# Nanobody recognition of a HigA family antidote protein

The target is an addiction module antidote protein of the HigA family, from Pseudomonadota. The site is largely helical and sets acidic side chains close to nonpolar ones. A binder must therefore cover hydrophobic surface while leaving neighbouring carboxylates with water or a polar partner.

Target sequence: MMHNPPHPGELLRDEVIGALDLSVTEAASRLAMSRVALSRVLNGKAGISPDLAVRLEQAGASTARAWLAMQANYDLWCAMQHKQPPVRRLQDATDETGTADAYGHA

Starting nanobody: QVKLEESGGGLVQAGGSLRLSCAASGRTFSIHVMGWFRQTPGKERELVAAIALRLGFIHYADSVKGRFTISRDNAKSTVYLQMNSLKPEDTAVYYCAARVRGELGWYWGPGTQVTVSS

Residues are numbered sequentially along each chain. All structures and effects described here are computed, not measured. Each step makes one edit to the incumbent, the best design up to that point.

In the starting model, the nanobody's CDR2 loop lies along target E15 and reaches the nonpolar target residues L11, V16, A19, L20, A61 and W67. CDR1 meets target D14 and A19, while CDR3 engages target D14, G18 and D21.

## CDR2 and the helical face

The first step, L55A, is predicted to compromise affinity for the target severely. Binder L55 rests against target L11, E15 and W67, and its backbone forms a hydrogen bond with E15. Alanine keeps the bond and the E15 contact but reaches neither L11 nor W67. The loss probably reflects hydrophobic surface that a methyl group cannot cover.

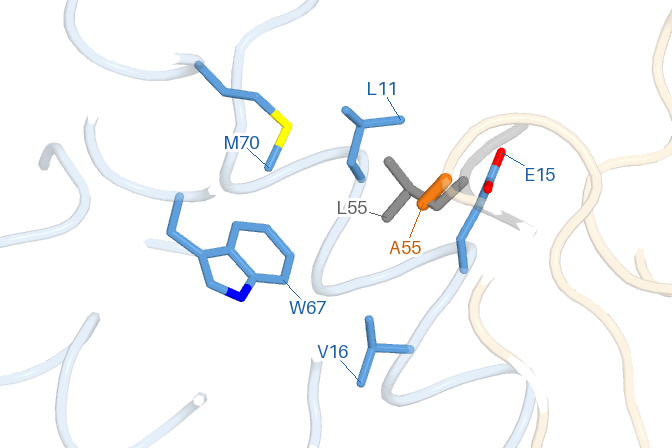
L55A near target L11, E15, W67 and M70, with the old side chain gray, the new one orange and target residues blue. These views use one predicted model apiece and draw its polar contacts as dashes; the text goes by what most predictions agree on, which may be fewer bonds.

Relative to the incumbent, F57L makes the modelled interaction weaker. The phenyl ring of this CDR2 residue spans target V16, A19, L20 and A61, whereas leucine touches only A61. Elsewhere, binder R99 loses its hydrogen bond to target G18 and its salt bridge with D21, and binder W106 no longer lies against D21. The broad ring may both cover the patch and steady the rest of the interface.

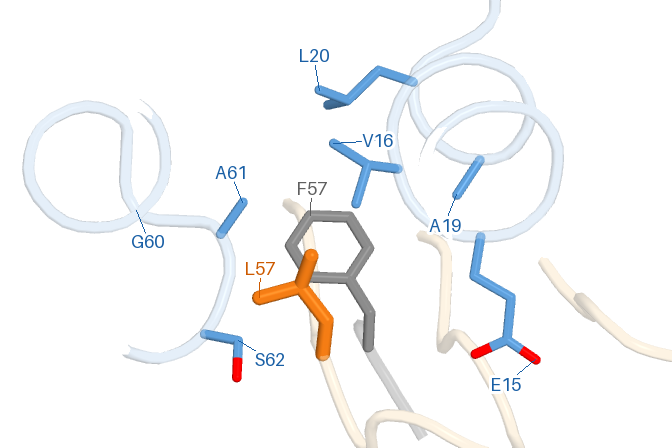
F57L beside target V16, A19, L20 and A61.

Under L55V, predicted affinity goes down. Like alanine, valine preserves the interactions with target E15 and gives up L11 and W67, suggesting that a nonpolar side chain here also needs leucine's length. The penalty is milder than for alanine, a difference the contacts do not explain.

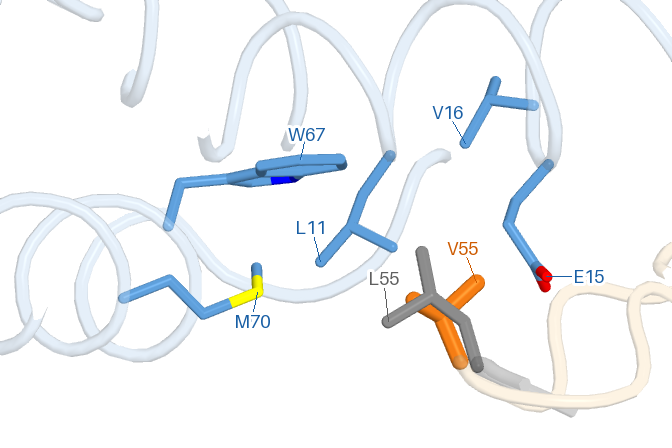
L55V with target L11, E15, W67 and M70.

The A52S variant is expected to be a better binder than the incumbent. In CDR2, alanine merely sits against target E15, while serine keeps that contact and adds a hydrogen bond. A hydroxyl plausibly gives the carboxylate a partner at little cost in space. A52S is carried forward.

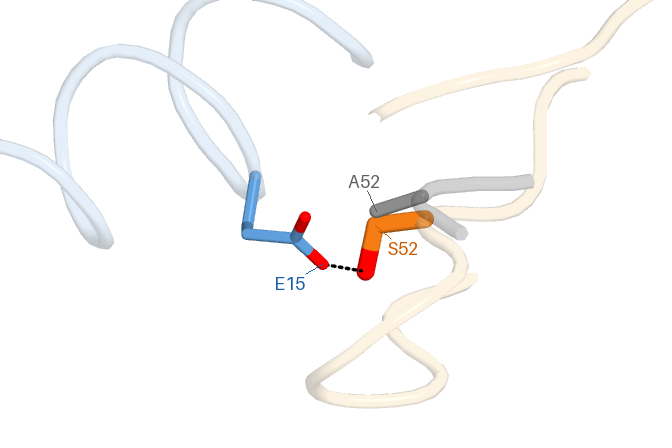
A52S next to target E15.

The F57I edit sharply compromises predicted affinity. Where phenylalanine covers target V16, A19, L20 and A61, isoleucine yields no reliable model of the complex, so its contacts cannot be described. Together with the leucine result, this suggests that hydrophobicity alone cannot replace the size and flatness of the ring. The incumbent retains F57.

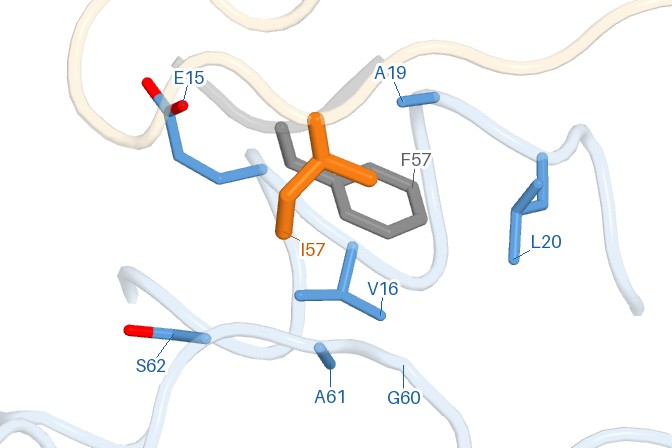
F57I near target V16, A19, L20 and A61.

Compared with the incumbent, L53D makes the computed interaction stronger. Binder L53, also in CDR2, contributes only a backbone hydrogen bond to target E15. With aspartate, that bond disappears and a negative charge comes close to E15, which would ordinarily be unfavourable. The contacts therefore do not account for the gain. L53D joins A52S in the incumbent.

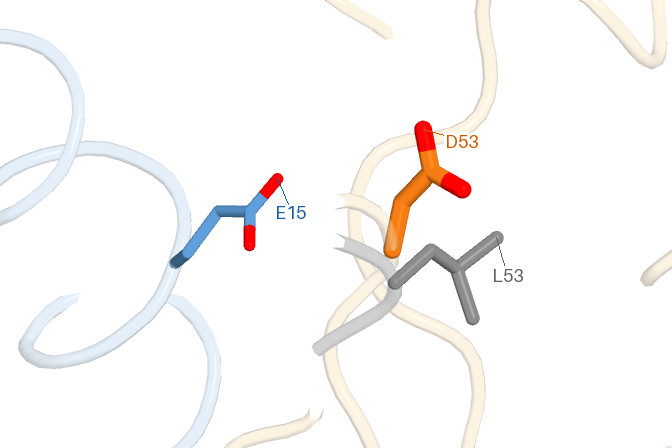
L53D alongside target E15.

## The loops around target residues 11 to 21

Under V33I, in CDR1, expected affinity falls. Valine touches target A19, and the larger isoleucine reaches E15 and G18 as well. Binder H32 regains a hydrogen bond to the backbone of target D14, while binder D53 recovers its backbone bond to E15 and escapes the close approach of like charges. These changes look helpful and leave the decline unexplained, although the extra methylene may crowd the helix.

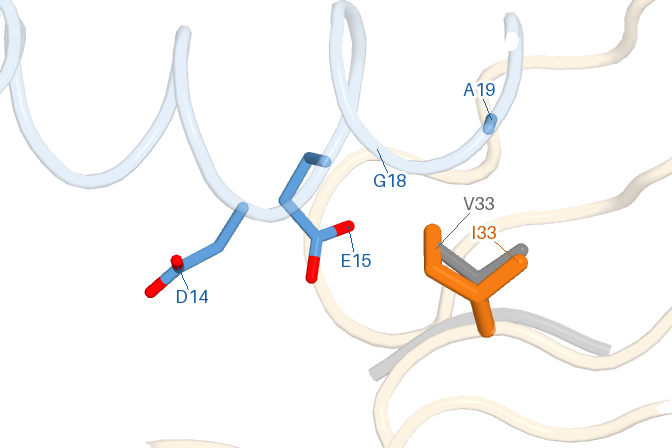
V33I with target D14, E15, G18 and A19.

The S52N variant is predicted to bind the target far worse than the incumbent does. Serine nestles against target E15 and hydrogen-bonds to it, but with asparagine the complex cannot be modelled with confidence. An amide can also donate hydrogen bonds, so the likelier difficulty is its bulk in a space that accepts alanine and serine.

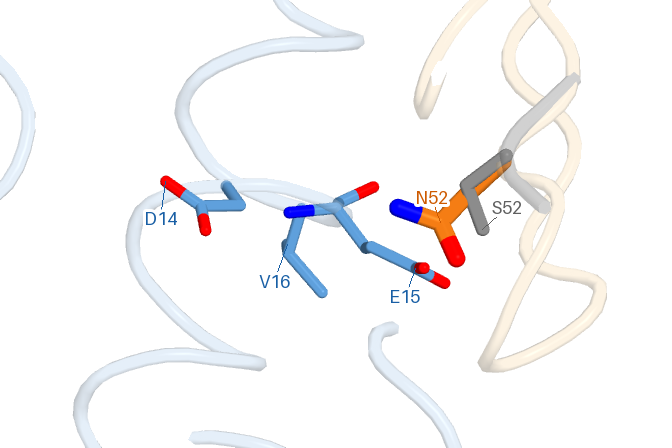
S52N laid onto the earlier design's pose, near target D14, E15 and V16.

In CDR3, the R99H edit greatly reduces modelled affinity. Arginine lies against target G18, hydrogen-bonds to its backbone and forms a salt bridge with D21. Histidine only grazes G18. Being shorter and mostly uncharged at neutral pH, it presumably lacks both the reach and the charge to pair with D21.

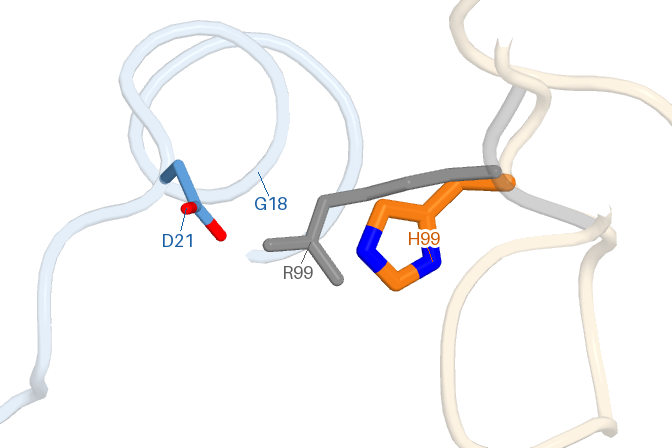
R99H beside target G18 and D21.

Relative to the incumbent, S52R makes the predicted interaction much weaker. Arginine might in principle replace serine's hydrogen bond to target E15 with a salt bridge, but no dependable binding arrangement emerges. As with asparagine, the natural inference is that position 52 has too little room, even for a complementary charge.

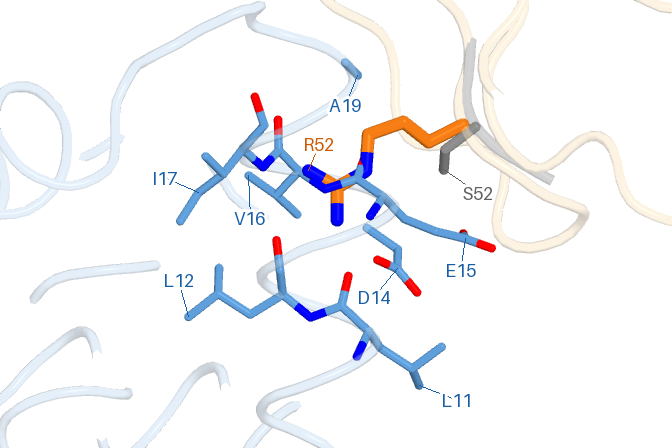
S52R superimposed on the earlier design's pose, among target L11, D14, E15, V16 and A19.

Under L55K, computed affinity drops steeply. In the incumbent, leucine now touches target M70 as well as L11, E15 and W67, and keeps its backbone bond to E15. The lysine variant has no trustworthy docked structure. Lysine has the length that alanine and valine lack, but it would probably bring a charge onto a largely nonpolar patch.

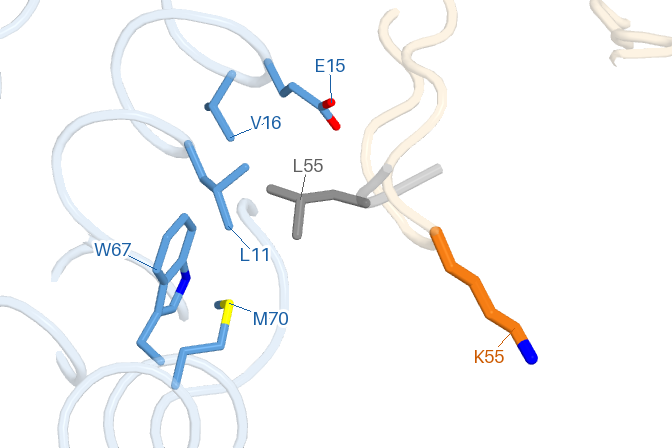
L55K placed on the earlier design's pose, near target L11, E15, W67 and M70.

The R54Y variant is expected to be about as good a binder as the incumbent. This CDR2 arginine lies against target P6, L11 and E15, with a backbone hydrogen bond to E15. Tyrosine loses the close fit against E15 but preserves the rest, so a positive charge seems dispensable here. With no clear gain, R54 stays.

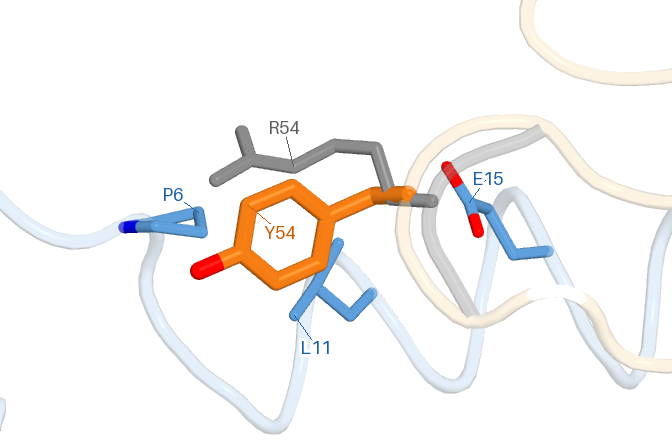
R54Y with target P6, L11 and E15.

The V33P edit heavily compromises predicted affinity. Proline keeps valine's contact with target A19 and adds D14. Binder H32 and the backbone of binder D53 gain hydrogen bonds to target E15, and binder W106 meets A19, but binder R99 loses both its bond to G18 and its salt bridge with D21. Proline's constrained backbone may shift the loops at the expense of that arginine. As with isoleucine, additional contacts bring no benefit.

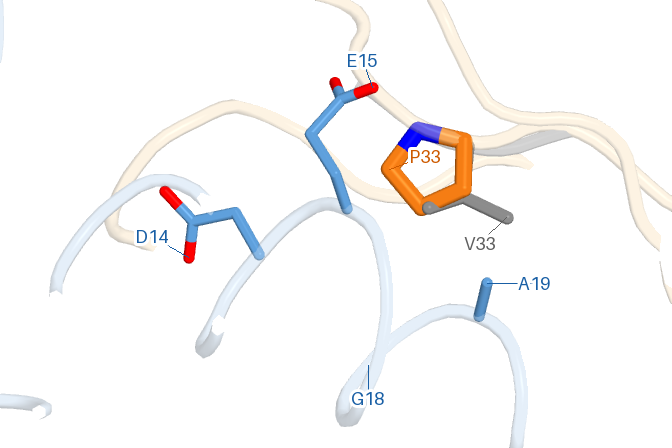
V33P near target D14, E15, G18 and A19.

## CDR1 and CDR2 beside the acidic pair

Against the incumbent, H32A makes the modelled interaction stronger. By this stage the CDR1 histidine simply rests against target D14, and alanine does the same. Binder G102 in CDR3 gains a backbone hydrogen bond to D14, and binder D53 gains one to target E15, although binder R99 loses its bond to target G18. Removing the ring may let the loops settle closer to the acidic pair. H32A is carried forward with A52S + L53D.

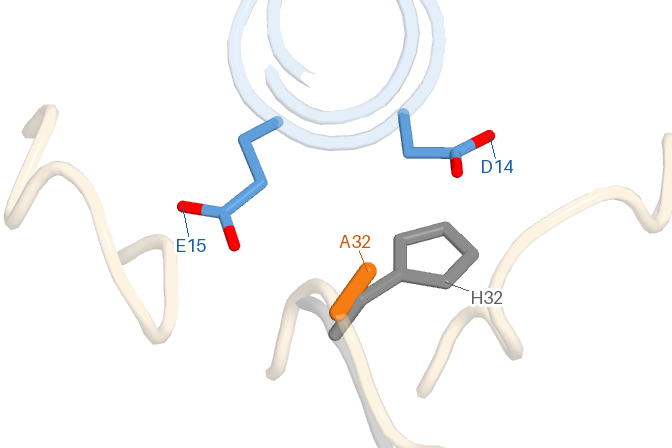
H32A beside target D14 and E15.

Under R54Y, now made in the incumbent carrying A32, predicted affinity holds roughly steady. Tyrosine again keeps target P6, L11 and the backbone bond to E15, while giving up arginine's snug contact with E15. This time binder F57 also loses target A61, and binder R99 its salt bridge with D21. The contacts do not show why these losses cost so little, and they caution against treating that bridge as indispensable. R54 is retained.

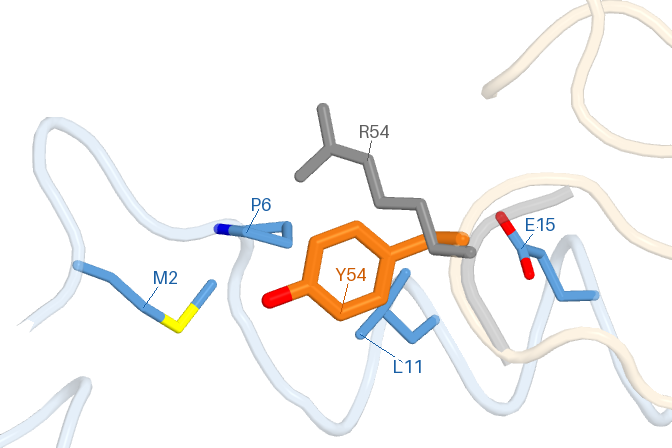
R54Y with target M2, P6, L11 and E15.

The G56K variant is computed to bind about as well as the incumbent. Glycine at this CDR2 position scarcely brushes target E15, and lysine is no more engaged. The added side chain probably faces solvent, where its charge makes little difference. The edit is not adopted.

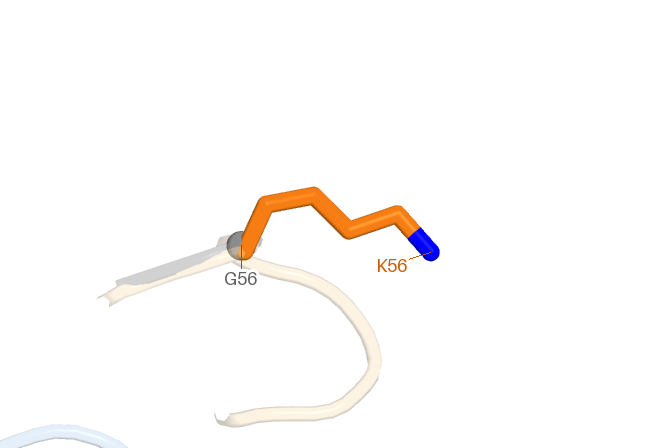
G56K, with no target residue close enough to be drawn.

## The assembled interface

The best design overall carries H32A + A52S + L53D. It is predicted to bind far better than the starting nanobody, and its interface is modelled with confidence.

Final nanobody: QVKLEESGGGLVQAGGSLRLSCAASGRTFSIAVMGWFRQTPGKERELVAAISDRLGFIHYADSVKGRFTISRDNAKSTVYLQMNSLKPEDTAVYYCAARVRGELGWYWGPGTQVTVSS

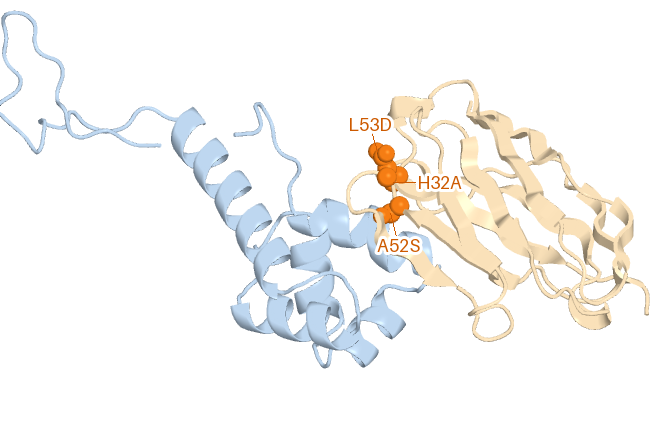
The whole final complex, with the target pale blue, the binder pale orange and side chains that differ from the start as orange spheres.

## What the target asks of a binder

The predictions favour nonpolar side chains of particular shapes in CDR2: leucine at binder position 55 to reach target L11, W67 and M70, and phenylalanine at 57 to span target V16, A19, L20 and A61. Binder L47, A50 and H59 also border target A19 or L20, though their contributions are untested.

Target E15 is the polar centre of the interface. It meets the backbone of binder residues 53 to 55 and, in the final model, forms a salt bridge with binder R101. Beside it, the predictions favour a small hydrogen-bond donor, serine, at binder position 52. They also prefer aspartate to leucine at 53, for reasons that remain unclear. In CDR1, alanine is favoured at 32, next to target D14, and valine at 33, against target A19. In CDR3, the long, cationic R99 is preferred near target G18 and D21, with binder W106 also bonding to D21.

Binder position 54 tolerates tyrosine and 56 tolerates lysine, without predicted benefit. The changes to avoid are larger side chains at 52, shorter or charged ones at 55, aliphatic replacements for the ring at 57, isoleucine or proline at 33, and histidine at 99.